Mutations in a nanobody designed against nuclear receptor 2C2-associated protein-like

Target, metazoan nuclear receptor 2C2-associated protein-like: MTDSLLASARVSVSSVLNRNVKEFGKQFLIDGSDETCWNSDEGLPQWVLLRFLHPVLIARLCVRFQGGFAGRECHLEGGDSPQTLRRLADFYPEDVNALQTFDVRAQQPVSVARLVFASSTDFYGRVVVYSLDLLGDCA

Starting nanobody, numbered sequentially along the chain: QVQLQESGGGLVQAGGSLRLSCKASGITVRDNDVTWYRQAPGKERELVALILINGVAQTVDSVKGRFTISRDNVQNTVYLEMNNLKPEDTAVYYCNADGYNEGEDYWGQGTQVTVSS

Computed backbone of the complex, before any changes:
Amino acid sequence: MTDSLLASARVSVSSVLNRNVKEFGKQFLIDGSDETCWNSDEGLPQWVLLRFLHPVLIARLCVRFQGGFAGRECHLEGGDSPQTLRRLADFYPEDVNALQTFDVRAQQPVSVARLVFASSTDFYGRVVVYSLDLLGDCA
Amino acid sequence: QVQLQESGGGLVQAGGSLRLSCKASGITVRDNDVTWYRQAPGKERELVALILINGVAQTVDSVKGRFTISRDNVQNTVYLEMNNLKPEDTAVYYCNADGYNEGEDYWGQGTQVTVSS
């Protein structure tokens, strides 16, 4: 059975547009709303850090961007701590406002994961994410 | 400025109960994960309980069934209800909230909990 891993994770983000967390903060990645989003500030890379109380096996990644503000060259990292992350998978979203699913099939459980948007379709390096999920199993 | 202030600690006999409070300002407890840590003398700080943005509460195994974490969004406060306290629960208890960016953590000053045998 594959479960949503973000529902049980602490979430941190690289930046928030003008530090306006009320309108654009990390909480909007996981609130289940199509009308709210995390809106990053300028610069690259942008990222989402996820910390789990128990190790997890990551199988799939689901993300929905705002068109014009999508990640282009992206990867998923994982490990035991934020300081020991290893690259698990690369993914290359399309610049569309549709839910996109990528198989990652991590081979080892991790306690920390980070989605890295190393480049963006926005010239200034912003990303806008309406929803994000990781699907997998508790190890 | 973000501030977290713990209160409710004290001296209690084994088997007793305490409720700790973490009052936040400058952030909302509704929109941020809030974590309780504790640090006993000579030991490293350890996670005890957390409440996620979506409201899901989690506790470590050593306190499961004895400690309950909750929040009050109106008072902007997170609580740690501690029951059936044991001498090994003696520590300074800290609340923590993440900042917006990597490395931005906010910590309270801590509240002492002492459990006598």

Every structure and change in binding described here is computed, not measured.

1. The first trial changes N to R at position 101 in CDR3, where asparagine grazes target V13, S14, S15 and R19. The variant's predicted grip tightens, and it becomes the parent sequence. Arginine only brushes target S12, V13, S14 and W47, but backbone hydrogen bonds appear from binder G99 to target K26 and from binder Y100 to target V13. The benefit may come from reseating the loop.

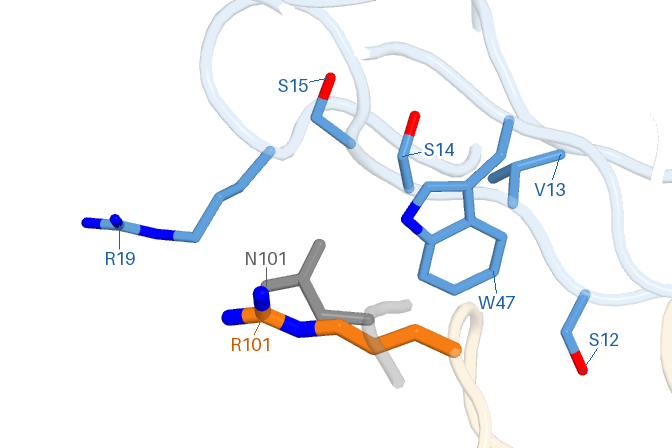
N (gray) to R (orange) at position 101, with target S12, V13, S14, S15, R19 and W47 in blue. In every panel, a dashed line is a polar contact in that particular model; the discussion ignores those that don't recur across predictions.

2. This trial combines D to E at position 31 (CDR1), L to G at position 52 (CDR2) and G to Y at position 99 (CDR3). The old residues respectively graze target Q27, lie against target S8, A9 and R10, and hydrogen-bond to target K26. The mutant is predicted to be strongly affinity-reducing and is dropped. No reliable binding pose emerges, and no single mutation can be blamed.

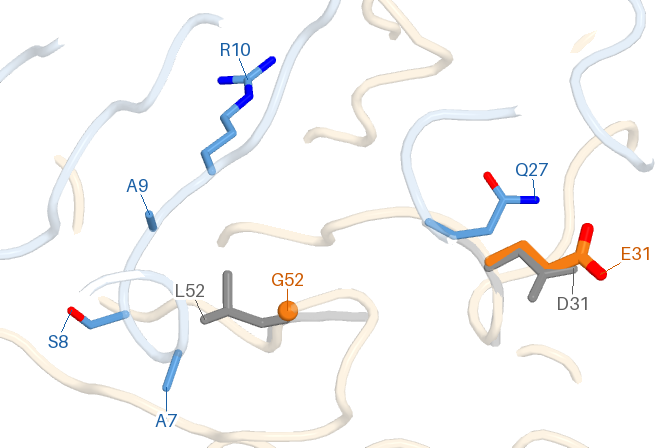
L to G at position 52 and D to E at position 31, with target A7, S8, A9, R10 and Q27.

3. G to L at position 103 replaces a CDR3 residue with no stable target contact. Predicted affinity goes down, so glycine stays. Leucine also makes no lasting contact, and despite new interactions elsewhere, binder Y100 loses its backbone hydrogen bond and packing with target V13. Glycine may permit a loop shape that leucine disfavors.

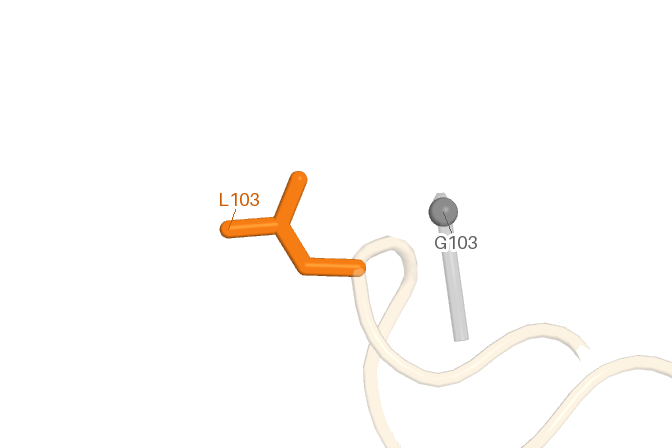
G to L at position 103, with no target residue near enough to draw.

4. This trial changes L to Y at position 52, N to R at position 54 and Y to E at position 100. In CDR2, leucine rests on target S8, A9 and R10, and asparagine hydrogen-bonds to the target A7 backbone. The CDR3 tyrosine contacts target V13, S15, V16 and V21. Modelled binding improves greatly, and all three mutations enter the parent sequence. Binder Y52 covers the same residues as leucine, while R54 lies against target A7 and I30. Binder E100 keeps the backbone bond to target V13, contacts V16, V21 and K26, and hydrogen-bonds to the K26 backbone. Broader CDR2 packing and an acid near lysine may both help, but this trial cannot separate them.

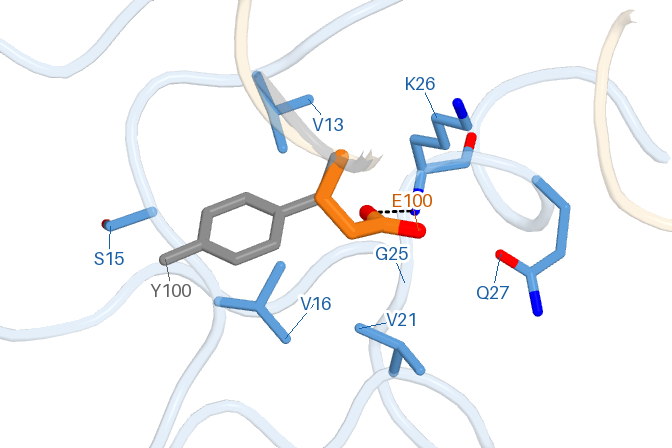
Y to E at position 100, with target V13, S15, V16, V21 and K26.

5. Q to E at position 58 alters a CDR2 residue resting on target L53. The variant's computed binding is stronger than that of the parent sequence, and the mutation is kept. Glutamate touches the same leucine, so the contacts do not explain the gain.

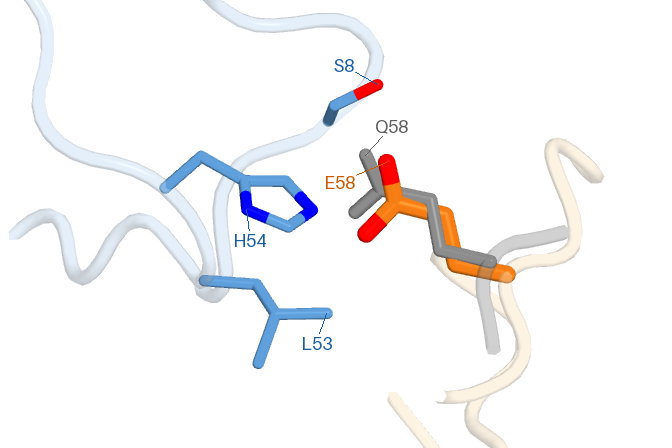
Q to E at position 58, with target S8, L53 and H54.

6. I to V at position 53 shortens a CDR2 side chain touching target K26, Q27 and I30. The mutation probably impairs binding and is discarded. Valine retains target I30 but loses the helix residues K26 and Q27, and binder D33 loses its hydrogen bond to the target V11 backbone. Isoleucine's extra carbon seems needed to span this patch.

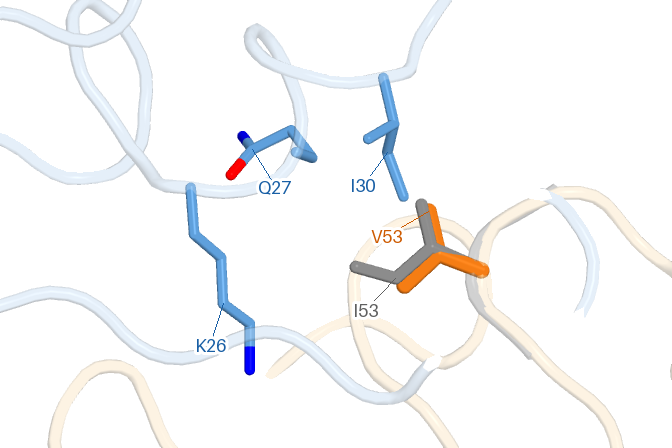
I to V at position 53, with target K26, Q27 and I30.

7. E to W at position 102 replaces a CDR3 residue lying against target L49 and P82. The predicted grip neither tightens nor loosens appreciably, and the parent sequence stands. Tryptophan keeps both contacts and adds target R51. Its extra packing may be offset by losing a negative charge near that arginine.

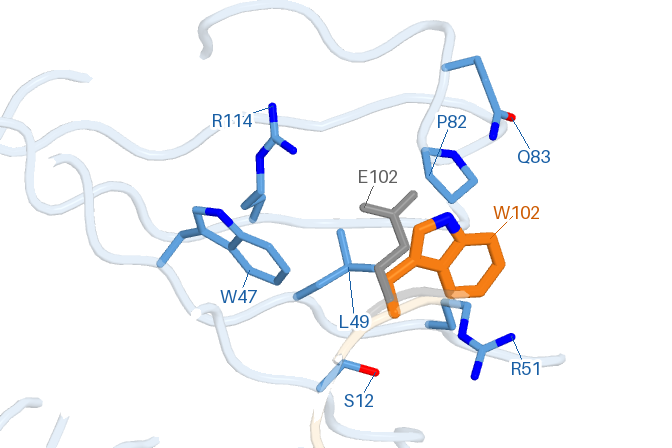
E to W at position 102, with target W47, L49, R51 and P82.

8. D to L at position 31 of the binder changes a CDR1 residue that leans on target Q27. The prediction classes the mutant as affinity-reducing, and aspartate stays. Leucine meets the same glutamine, so the contacts offer no explanation, though a hydrophobic group may suit this polar neighbor less well.

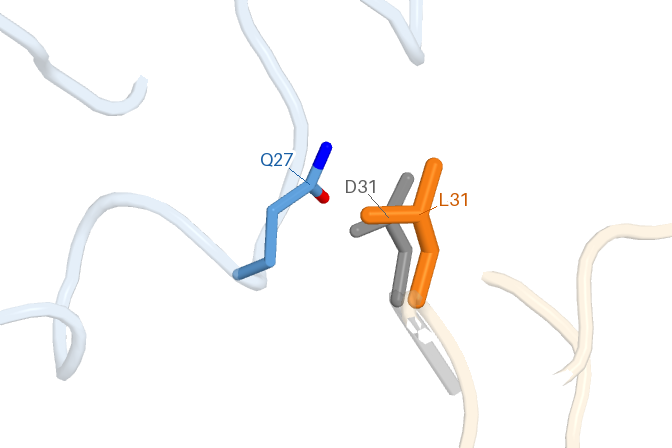
D to L at position 31, with target Q27.

9. Y to H at position 52 exchanges the CDR2 ring covering target S8, A9 and R10. Predicted affinity goes down sharply, and tyrosine is retained. Histidine contacts target S8 and A9 and hydrogen-bonds to their backbones, but no longer reaches R10. The new bonds apparently cannot replace the larger ring's packing.

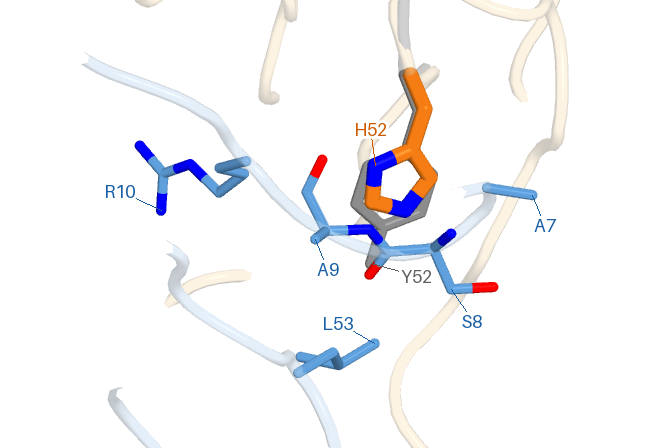
Y to H at position 52, with target A7, S8, A9, R10 and L53.

10. R to W at position 54 replaces the CDR2 arginine beside target A7 and I30. Modelled binding suffers greatly, and the mutation is dropped. Tryptophan touches both residues, but binder N32 loses its hydrogen bond to target K26, and binder V56 loses its packing against target A7. The site may prefer a flexible, positively charged chain to a rigid ring.

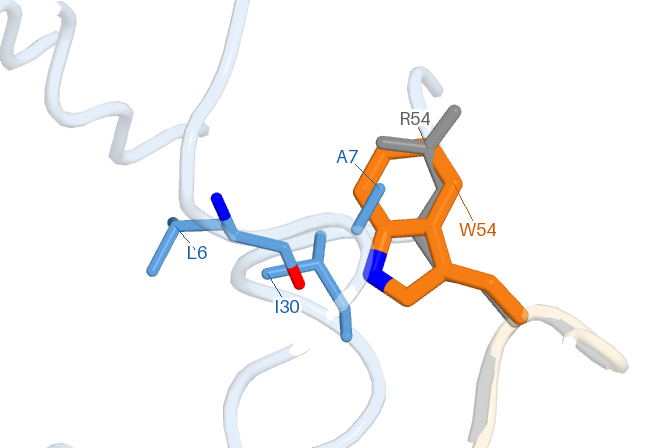
R to W at position 54, with target L6, A7 and I30.

11. Y to R at position 52 puts a charged chain in place of the ring over target S8, A9 and R10. This variant's computed binding is far weaker than that of the parent sequence, which is retained. No dependable pose is available to interpret, although repulsion from target R10 is plausible.

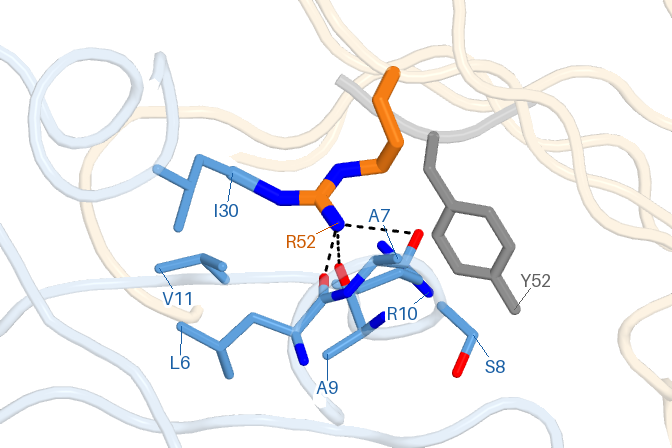
Y to R at position 52, with target S8, A9, R10 and their neighbors.

12. This trial combines E to Y at position 58, N to Q at position 96 and D to Y at position 98. The CDR2 glutamate touches target L53. In CDR3, asparagine grazes target R10, while aspartate forms salt bridges with target R10 and R51. The mutant is classed as strongly affinity-reducing in the prediction and is discarded. Binder Y58 still touches target L53, and binder Q96 hydrogen-bonds to target R10. Binder Y98 lies against both arginines without pairing their charges. Losing those salt bridges is a likely cause, even though binder D33 gains one with target R10, but no mutation is isolated.

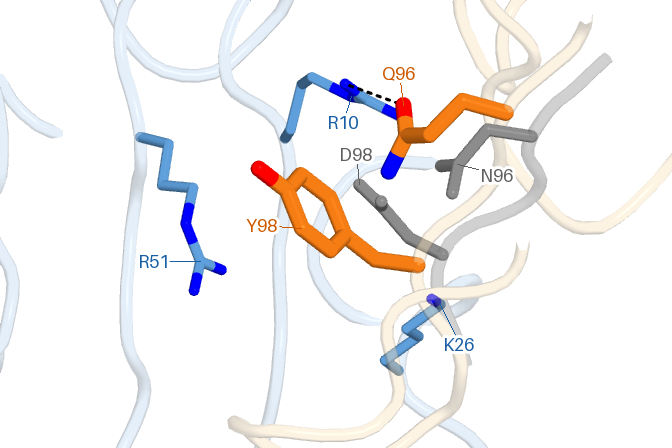
D to Y at position 98 and N to Q at position 96, with target R10, K26 and R51.

13. N to W at position 32 replaces a CDR1 residue hydrogen-bonded to target K26. The predicted grip loosens, so asparagine stays. Tryptophan finds no stable contact, and binder D98 loses its salt bridge with target R10. A small polar side chain probably suits the lysine better.

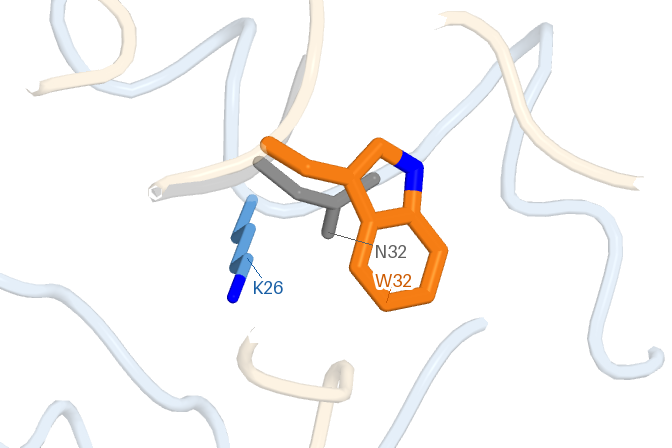
N to W at position 32, with target K26.

14. V to A at position 56 trims a CDR2 residue resting on target A7. The mutant is predicted to be roughly affinity-neutral and is not adopted. Alanine only skims target A7 and S8, while binder L50 gains contact with target R10 and binder E58 hydrogen-bonds to target H54. These gains may balance the lost packing.

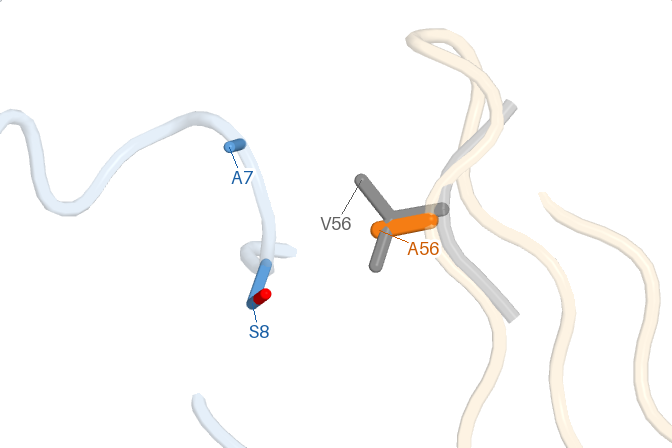
V to A at position 56, with target A7 and S8.

15. R to Y at position 54 changes the residue lying along target A7 and I30. Predicted affinity goes down steeply, and arginine stays. Tyrosine keeps both contacts, adds target D31 and hydrogen-bonds to the target I30 backbone, so the contacts do not explain the loss. As with tryptophan, removing a positive charge near target D31 may matter.

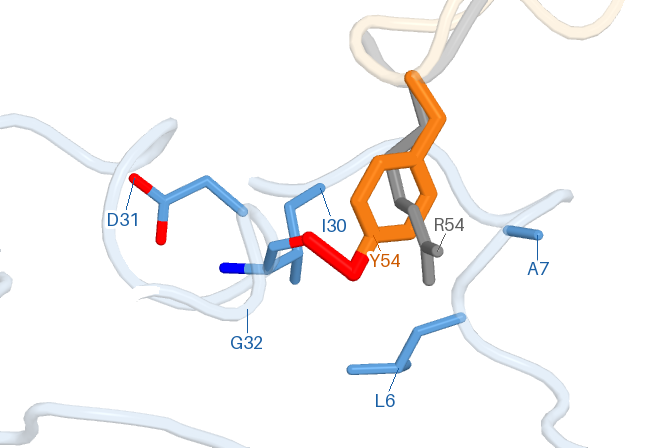
R to Y at position 54, with target L6, A7, I30, D31 and G32.

16. Y to L at position 52 restores the starting residue where tyrosine covers target S8, A9 and R10. Modelled binding suffers greatly, and tyrosine is kept. Leucine touches target S8, A9 and L53 but not R10, and binder N32 loses its bond to target K26. This reversion suggests that tyrosine contributes to the gain in trial 4, perhaps through its broad aromatic face.

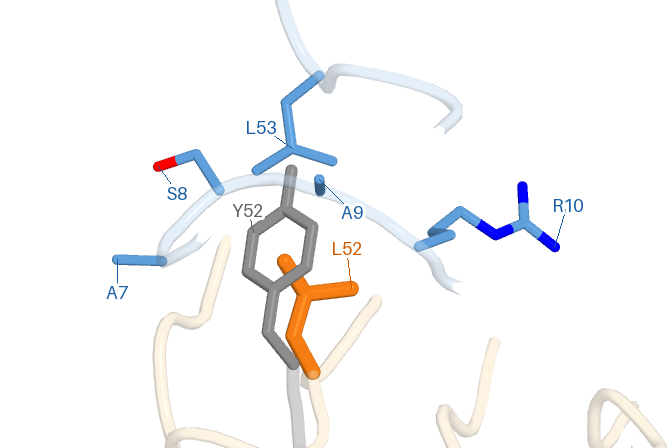
Y to L at position 52, with target A7, S8, A9, R10 and L53.

The best design is the parent sequence from trial 5. It carries Y52, R54, E58, E100 and R101 and is predicted to bind far more strongly than the starting nanobody.

Final sequence: QVQLQESGGGLVQAGGSLRLSCKASGITVRDNDVTWYRQAPGKERELVALIYIRGVAETVDSVKGRFTISRDNVQNTVYLEMNNLKPEDTAVYYCNADGEREGEDYWGQGTQVTVSS

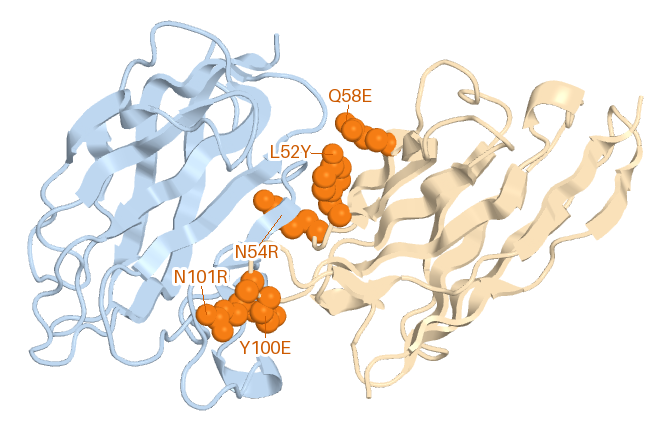
The final complex, with the target pale blue, the binder pale orange and the mutated side chains as orange spheres.

The predictions favor an interface carried by CDR2 and CDR3. In CDR2, they favor tyrosine at position 52 over target S8 to R10, isoleucine at 53 spanning target K26, Q27 and I30, arginine at 54 beside target A7 and I30, and glutamate at 58. In CDR3, the favored design pairs aspartate at 98 with target R10 and R51, and uses the backbone of positions 98 to 100 to bond with target K26 and V13, apparently helped by arginine at 101 and glycine at 103. Small polar residues suit CDR1 positions 31 and 32, while binder positions 56 and 102 tolerate the changes tried. The predictions disfavor smaller or positively charged residues at 52, a shorter chain at 53, aromatic rings at 54, bulky hydrophobic groups at 31, 32 and 103 and, less certainly, loss of the acid at 98.